# A minibinder against an RNA 2',3'-cyclic phosphodiesterase

The target is an RNA 2',3'-cyclic phosphodiesterase from Aminivibrio, or possibly one domain of it. Its site spans several strands and neighbouring loops, rich in arginines interspersed with aromatic side chains.

Target sequence: MSGAVVRSFVCIPLPEAVKRTVEKQTAVTCREYPGLKWVGKELYHITLKFCGEHPVSVLEKFRKKAEYFISVNRPGTIRLRLGVPGAFPGLDRARTFFVGVEGETGKLEQLASLVESAASAAGMEKESRPFHPHVTLARTRRPERLELPSFTMDKPVEWDAKTILWLKSELRPWGAEYSTLQEWPLL

Starting binder, a helical protein of 67 residues: MTEEEARLLLEAIGTDQEADARRAGYSPSDPRFYELVWDMYLEQTGGREDPEEAIRRARRELARRRR

This is the structural model for those sequences.
């Protein structure tokens, strides 16, 4: 019988103006490191939870649990700010190049915990790593030493996060393709 | 990442990714298949988990499934 699974994650999208600013800030570095797998600005996001792969029945449980927890907790908008560039696990053997996220990160972590609770109630595996909000800018093809790019922001880049997205992820040779499974407003 | 590491990471993150890789145009005999496995690992973990630790976890999980 159908054993189809869906790969998905829950995230905060960036406003278009913030995406354009980040893209502009990475342009020089993108030319200097053409061997990295650079993320197109349309794909930028802040992951709250990577759900992994689950059958539709688990996804529908998660949808109901998330809608219930959101309706009860009524999480508000969250003021965020772009932080500084970094790499996971570090610059010496970088696997992911990112820009950090600052601002009301305590509220953001509470939101991630709310999503985690809904996922756990649906039977998804719990995330064990500490919450570290970021926007992935590029991924390496192999661990490599990365020098911090010339990433300058003359003024703070701030915005209000107003939406949670739950996205299906399909990884292609040319990059990721995302489609919306659900959207929930923050207010 | 070596081919062996990629195969073990694929097992760690689920065998259904092999079907998704084929739908994306990869074959398991194609070296680019292992690039996809690396991409899945990075999307899932951000690269914060050591690949060797992920491989050890996959081996324990696989052994448990075969009991």
């Amino acid at each position: 019988m159908s054993g189809a699974v869906v790969r998905s994650f829950v995230c905060i999208p960036l406003p278009e103006a913030v995406k354009r600013t980040v893209e502009k800030q990475t342009a020089v570095t993108c030319r200097e490191y053409p061997g990295l797998k650079w993320v197109g600005k349309e794909l930028y996001h802040i992951t709250l939870k990577f759900c992994g792969e689950h059958p539709v029945s688990v996804l529908e449980k998660f949808r109901k649990k998330a809608e219930y927890f959101i309706s009860v907790n009524r999480p508000g908008t969250i003021r965020l700010r772009l932080g500084v560039p970094g790499a996971f696990p570090g610059l010496d053997r970088a696997r992911t190049f990112f820009v950090g996220v600052e601002g009301e990160t305590g509220k953001l972590e509470q939101l991630a915990s709310l999503v985690e609770s809904a996922a756990s109630a649906a039977g998804m595996e719990k995330e064990s790593r500490p919450f570290h909000p970021h926007v992935t800018l590029a991924r390496t093809r192999r661990p490599e030493r990365l020098e911090l790019p010339s990433f300058t922001m003359d003024k703070p880049v701030e915005w209000d996060a107003k939406t949670i997205l739950w996205l299906k992820s399909e990884l292609r040779p040319w990059g990721a393709e995302y489609s919306t499974l659900q959207e929930w407003p923050l207010l | 990442m070596t081919e062996e590491e990629a195969r073990l990471l694929l097992e760690a993150i689920g065998t259904d990714q092999e079907a998704d890789a084929r739908r994306a145009g990869y074959s398991p005999s194609d070296p680019r298949f292992y690039e996809l496995v690396w991409d899945m690992y990075l999307e899932q973990t951000g690269g914060r988990e050591d690949p060797e630790e992920a491989i050890r976890r996959a081996r324990r999980e696989l052994a448990r499934r075969r009991r």

The structures here are computed, and every effect on binding is a prediction drawn from them. Each step makes paired replacements in the template, meaning the best binder so far. Residues belong to the binder unless attributed to the target.

## Helix 3 and the loop after helix 1

Step 1 makes A24V in helix 2 and Q44L in helix 3. A24 grazes target L171, R172 and P173, while Q44 rests against target F50 and hydrogen-bonds through backbone to target R129. Introduce these replacements and what you get is a steep decline in predicted binding. No reliable complex emerges, so lost polarity at 44 and crowding at 24 remain only possibilities.

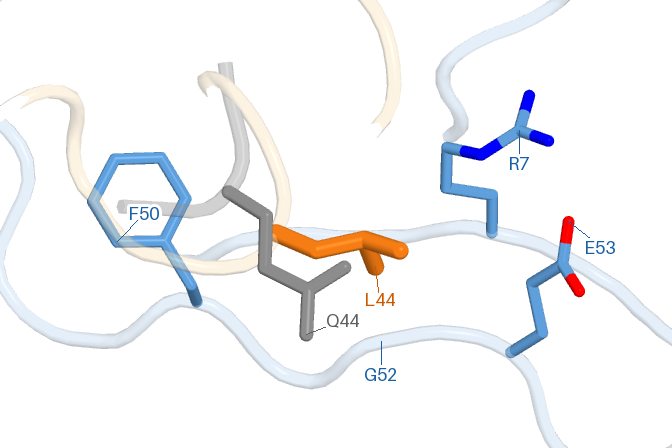
Q44L beside target R7, F50, G52 and E53, with the old side chain gray, the new one orange and target residues blue. Only one of the repeated predictions is pictured each time, with dashes for its possible hydrogen bonds; the discussion ignores those that don't recur across predictions.

Step 2 makes D39E and L42F in helix 3. D39 forms a salt bridge with target K37, and L42 lies against target R95 and R139. When introduced, the pair severely impairs predicted binding. The binder's placement becomes uncertain. Both side chains grow, which may overfill a close-fitting surface.

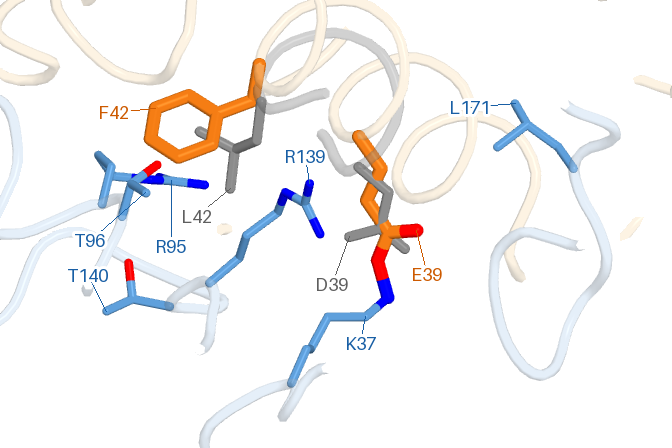
L42F and D39E among target K37, R95, T96 and R139.

Step 3 makes E5D in helix 1 and T15V in the following loop, where neither original residue keeps contact with the target. This variant's modelled engagement with the target intensifies. V15 now leans on target E53, D5 stays clear, and Q44 trades its bond to target R129 for one to target R7. Valine may suit the hydrocarbon part of the glutamate, though its contribution is not isolated. Both replacements enter the template.

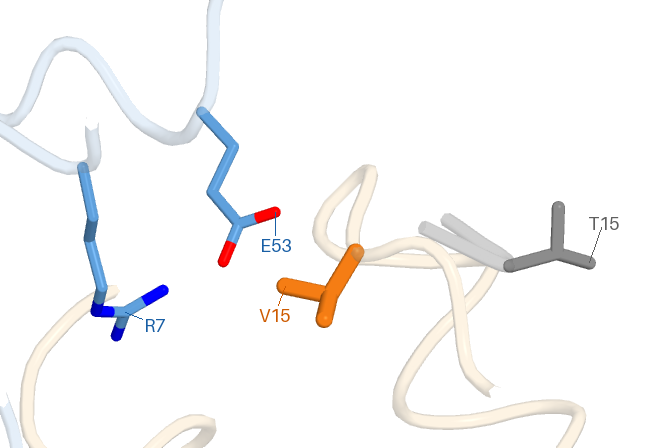
T15V near target R7 and E53, with the old binder overlaid on the new pose.

## The turn after helix 3 and its surroundings

Step 4 combines Q44T with E49R, in the loop after helix 3. Q44 contacts target R7 and F50, and E49 has a backbone hydrogen bond to target R95. The result is a large predicted affinity loss, with no dependable binding arrangement. Threonine may be too short to reach target R7, and the new arginine brings positive charge to an already basic surface.

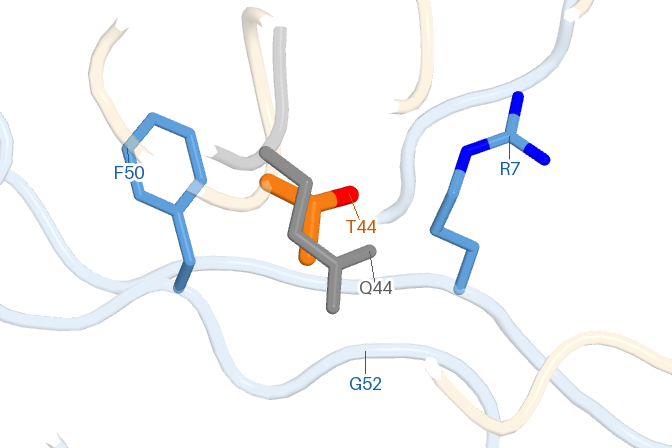
Q44T beside target R7, F50 and G52.

Step 5 pairs D39E with R48M. D39 bridges to target K37, while loop residue R48 lies along target F88 and R129 and hydrogen-bonds to the backbone of target P130. With these replacements, the binder is expected to bind far less readily, and its position is unresolved. Methionine removes a like-charge clash with target R129 but cannot donate the bond to P130. D39E, shared with step 2, is equally suspect.

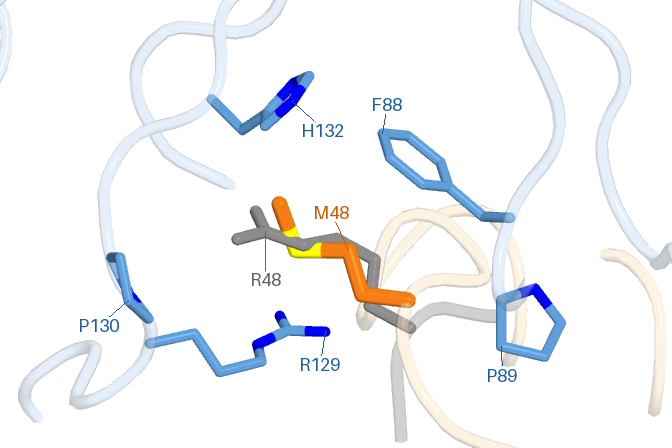
R48M among target F88, P89, R129, P130 and H132.

Step 6 makes G14E and D16E in the loop after helix 1, where both original residues brush target E53. Introduce them and predicted binding declines sharply. E14 finds no lasting partner, E16 only skims target G3 and V5, and Q44 switches from target R7 back to target R129. Extra negative charge near target E53, or the loss of a flexible glycine, could be responsible.

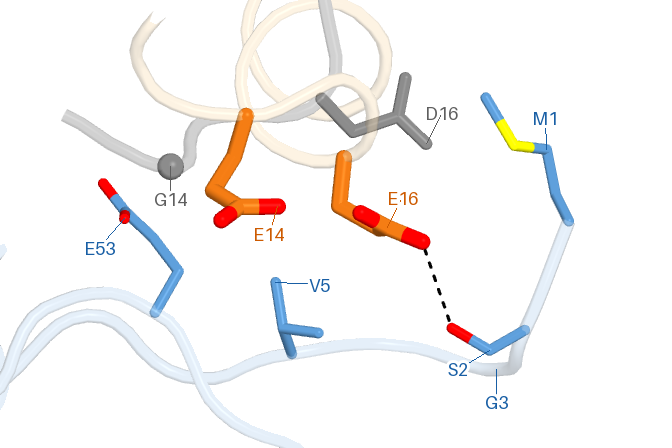
D16E and G14E near target S2, G3, V5 and E53.

Step 7 makes E49G and D50V, just before helix 4. E49 bonds through backbone to target R95, which D50 only brushes. Together, the replacements greatly impair modelled binding, leaving no trustworthy pose. Removing acids beside a basic patch may weaken attraction, and aspartate at this spot may also help cap helix 4.

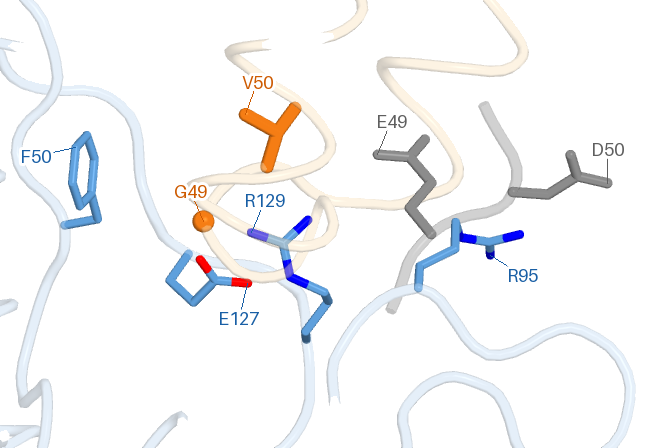
E49G and D50V near target R95, E127 and R129, with the variant overlaid on the earlier pose.

Step 8 makes R23E in helix 2 and Q44R. R23 has a salt bridge to target E53, and Q44 meets target R7 and F50. The variant's predicted engagement fades drastically, and no clear complex forms. Each replacement plausibly turns a favorable contact into repulsion: glutamate against target E53, and arginine against target R7.

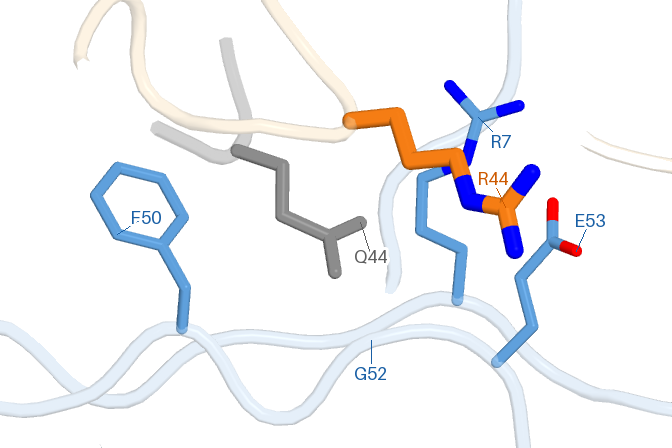
Q44R beside target R7, F50, G52 and E53.

Step 9 makes R48L and D50N. R48 contacts target F88, R129 and P130, while D50 sits at the fringe of target R95. The computed affinity loss is large, and the binder has no well-defined placement. Leucine, like methionine, lacks a side-chain donor for the target's P130 backbone, although the charge lost at 50 may also matter.

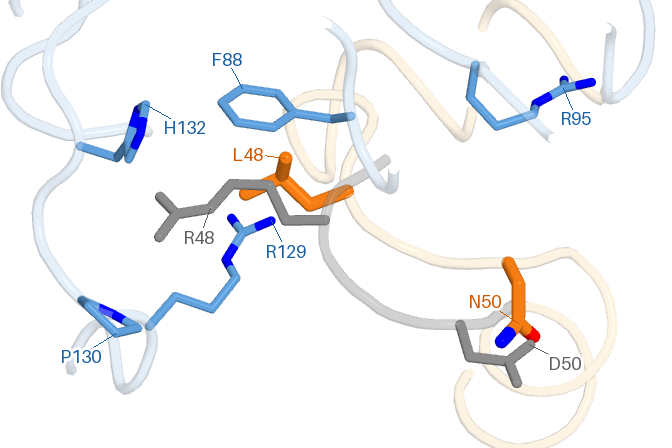
R48L and D50N among target F88, R95, R129, P130 and H132.

Step 10 makes Y41W in helix 3 and G46D just beyond it. Y41 has no persistent target partner, and G46 makes a backbone hydrogen bond to target T96. So modified, the binder is predicted to bind more readily. D46 keeps that bond, nestles against target F88 and hydrogen-bonds to target H134. W38 gains a hydrogen bond to target T140 and contact with target R142, and Q44 regains its bond to target R129.

A short acid probably suits this polar spot on a basic surface. W41 stays off the target but could help by steadying the fold. Both join the template.

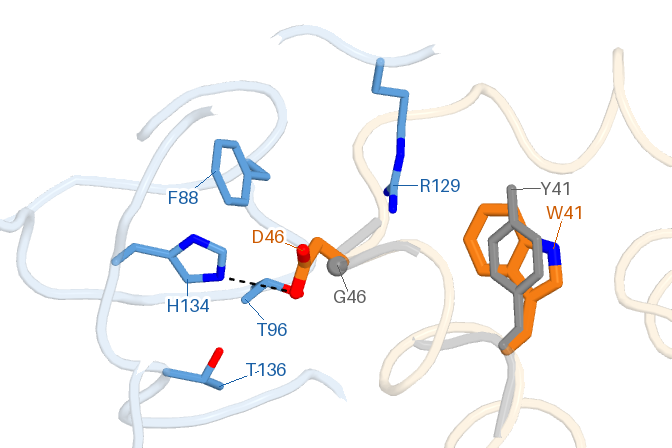
G46D and Y41W, shown with target F88, T96, R129, H134 and T136.

Step 11 makes L36W in helix 3 and D46M. L36 rests on target L171, and D46 engages target F88, T96 and H134. Introduce this pair and what you get is a major decline in expected binding, without a credible pose. Methionine gives up the carboxylate that meets target H134, while tryptophan may be too bulky beside target L171.

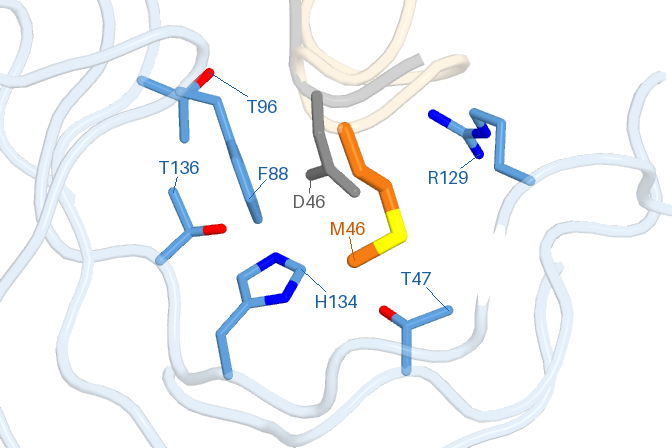
D46M among target F88, T96, H134 and T136, with the variant overlaid on the earlier pose.

## Helix 2 and the length of helix 3

Step 12 makes D20L in helix 2 and Y26L in the next loop. D20 sits close to the like-charged target E53, and Y26 lies against target P173. When introduced, these replacements improve predicted binding. L20 has no regular target contact, and L26 only grazes target P173, against which A24 now settles. D39 adds a salt bridge to target R139 and E43 a hydrogen bond to target Y178, while Q44 loses its bond to target R129.

Relieved repulsion and a smaller side chain at 26 may let the binder seat more closely. Both are carried forward.

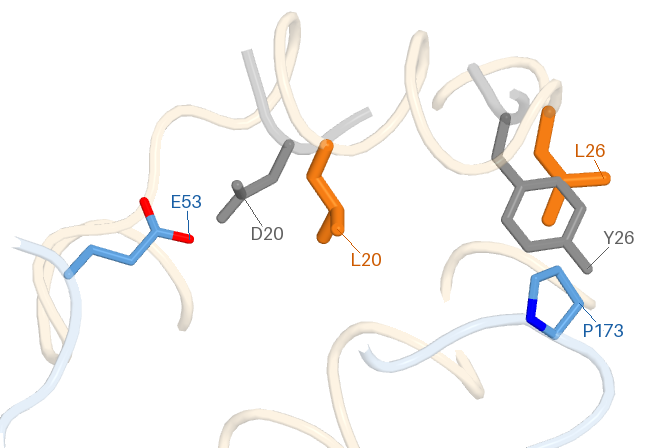
Y26L and D20L, shown with target E53 and P173.

Step 13 makes E35D in helix 3 and D50E. E35 forms salt bridges with target R141 and R142, and D50 lightly touches target R95. This variant's predicted engagement remains about steady. D35 keeps target R142 but loses R141, whereas E50 reaches target R93 and R95 with salt bridges. The links from A24 to target P173 and D39 to target R139 disappear. Gains and losses may cancel, and the template stays unchanged.

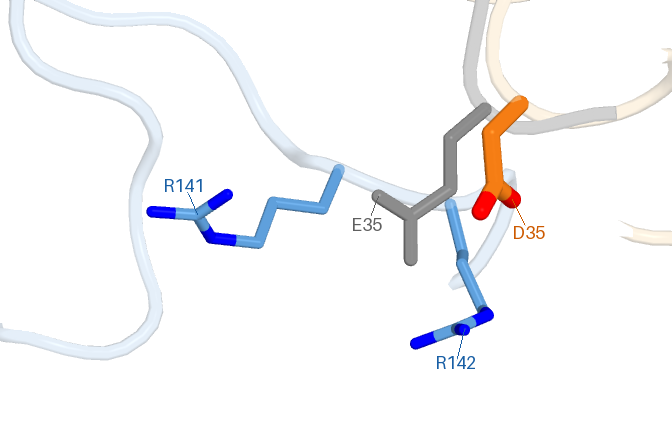
E35D beside target R141 and R142.

Step 14 makes E43I in helix 3 and R48K. E43 bridges to target R7, hydrogen-bonds to target S169 and Y178, and touches target F50, R139 and L171. R48 meets target F88, R129 and P130. Predicted affinity suffers a heavy loss. I43 retains only nonpolar contact with target F50 and R139, and K48 stays against target F88 and R129 without bonding to P130. Outlying contacts from M1, A24 and E35 also go. The missing polar bonds are the likeliest cause, suggesting that filling the space is not enough.

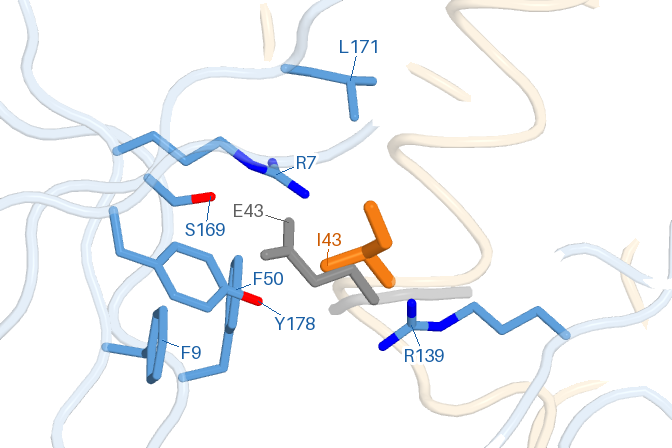
E43I among target R7, F9, F50, R139, S169, L171 and Y178.

Step 15 makes L42V and Q44H. L42 lies against target R95 and R139, and Q44 contacts target R7 and F50. With this pair, the binder is expected to bind less readily. V42 reaches only target R139, while H44 keeps target F50 but exchanges the bond to target R7 for a backbone bond to target R129. A24, E35 and D39 each lose a contact too. Valine seems too short to span both arginines, and histidine may imitate glutamine imperfectly.

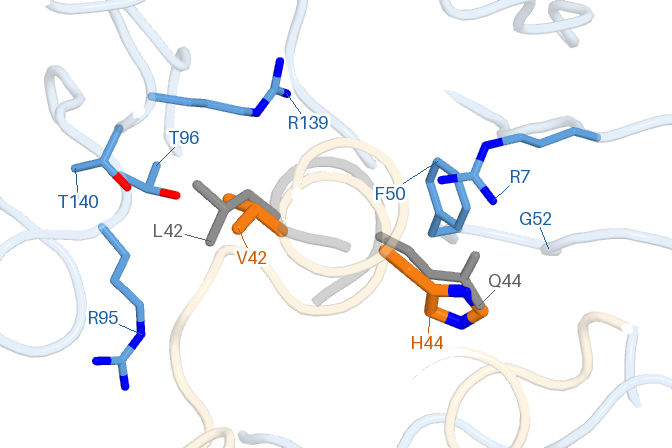
Q44H and L42V among target R7, F50, R95 and R139.

Step 16 makes L8E in helix 1 and A24L. L8 has no sustained target contact, and A24 rests against target P173. Introduce these and predicted binding declines. Neither new residue holds onto the target, and the links from M1 to target P143, E35 to target R142 and W38 to the target's T140 side chain are lost. Leucine may be too large at 24, or E8 may disturb the fold; the contacts do not settle which.

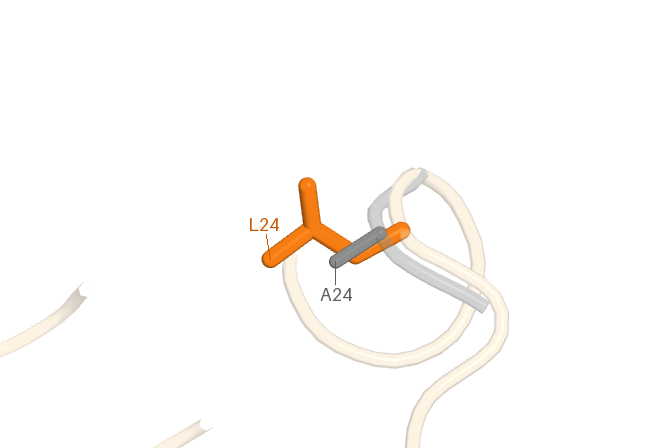
A24L, with the old binder overlaid on the new pose and no target residue near enough to draw.

## The interface as a whole

The best design is the template from step 12, carrying E5D, T15V, D20L, Y26L, Y41W and G46D. It is predicted to bind far better than the starting binder, with a confidently modelled interface.

Its sequence: MTEEDARLLLEAIGVDQEALARRAGLSPSDPRFYELVWDMWLEQTDGREDPEEAIRRARRELARRRR

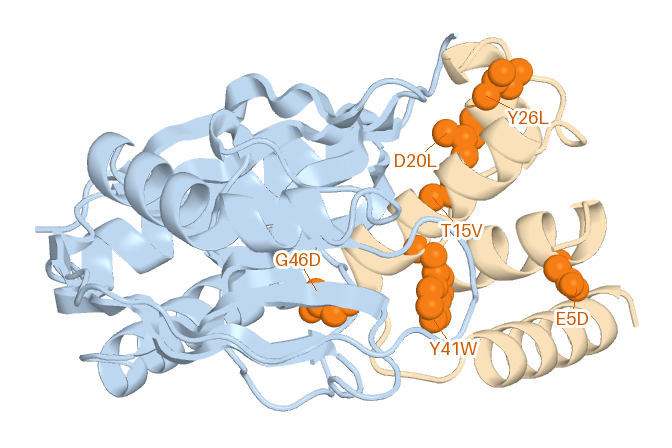
The whole final complex, with the target pale blue, the binder pale orange and side chains that differ from the start as orange spheres.

Because replacements come in pairs, preferences at single positions are inferences. The predictions favor an acidic helix 3 facing the target's basic residues: E35 at target R141 and R142, D39 at target K37 and R139, and E43 at target R7, S169 and Y178. Nonpolar side chains fill in between, with L36 and M40 on target L171, L42 across target R95 and R139, and W38, never varied, around target T140 to P143.

At the end of that helix, the predictions favor glutamine at 44 for target R7 and F50, aspartate at 46 for target H134, and arginine at 48 for the target's P130 backbone, followed by acids at 49 and 50. Near target E53 they favor V15, R23 and an uncharged residue at 20, and beside target P173, a small alanine at 24.

They weigh against added bulk at 24, 36, 39 and 42, a shorter side chain at 42, and nonpolar substitutes at 43, 44, 46 and 48. Also avoid new acids near target E53 and new positive charge facing the target's arginines.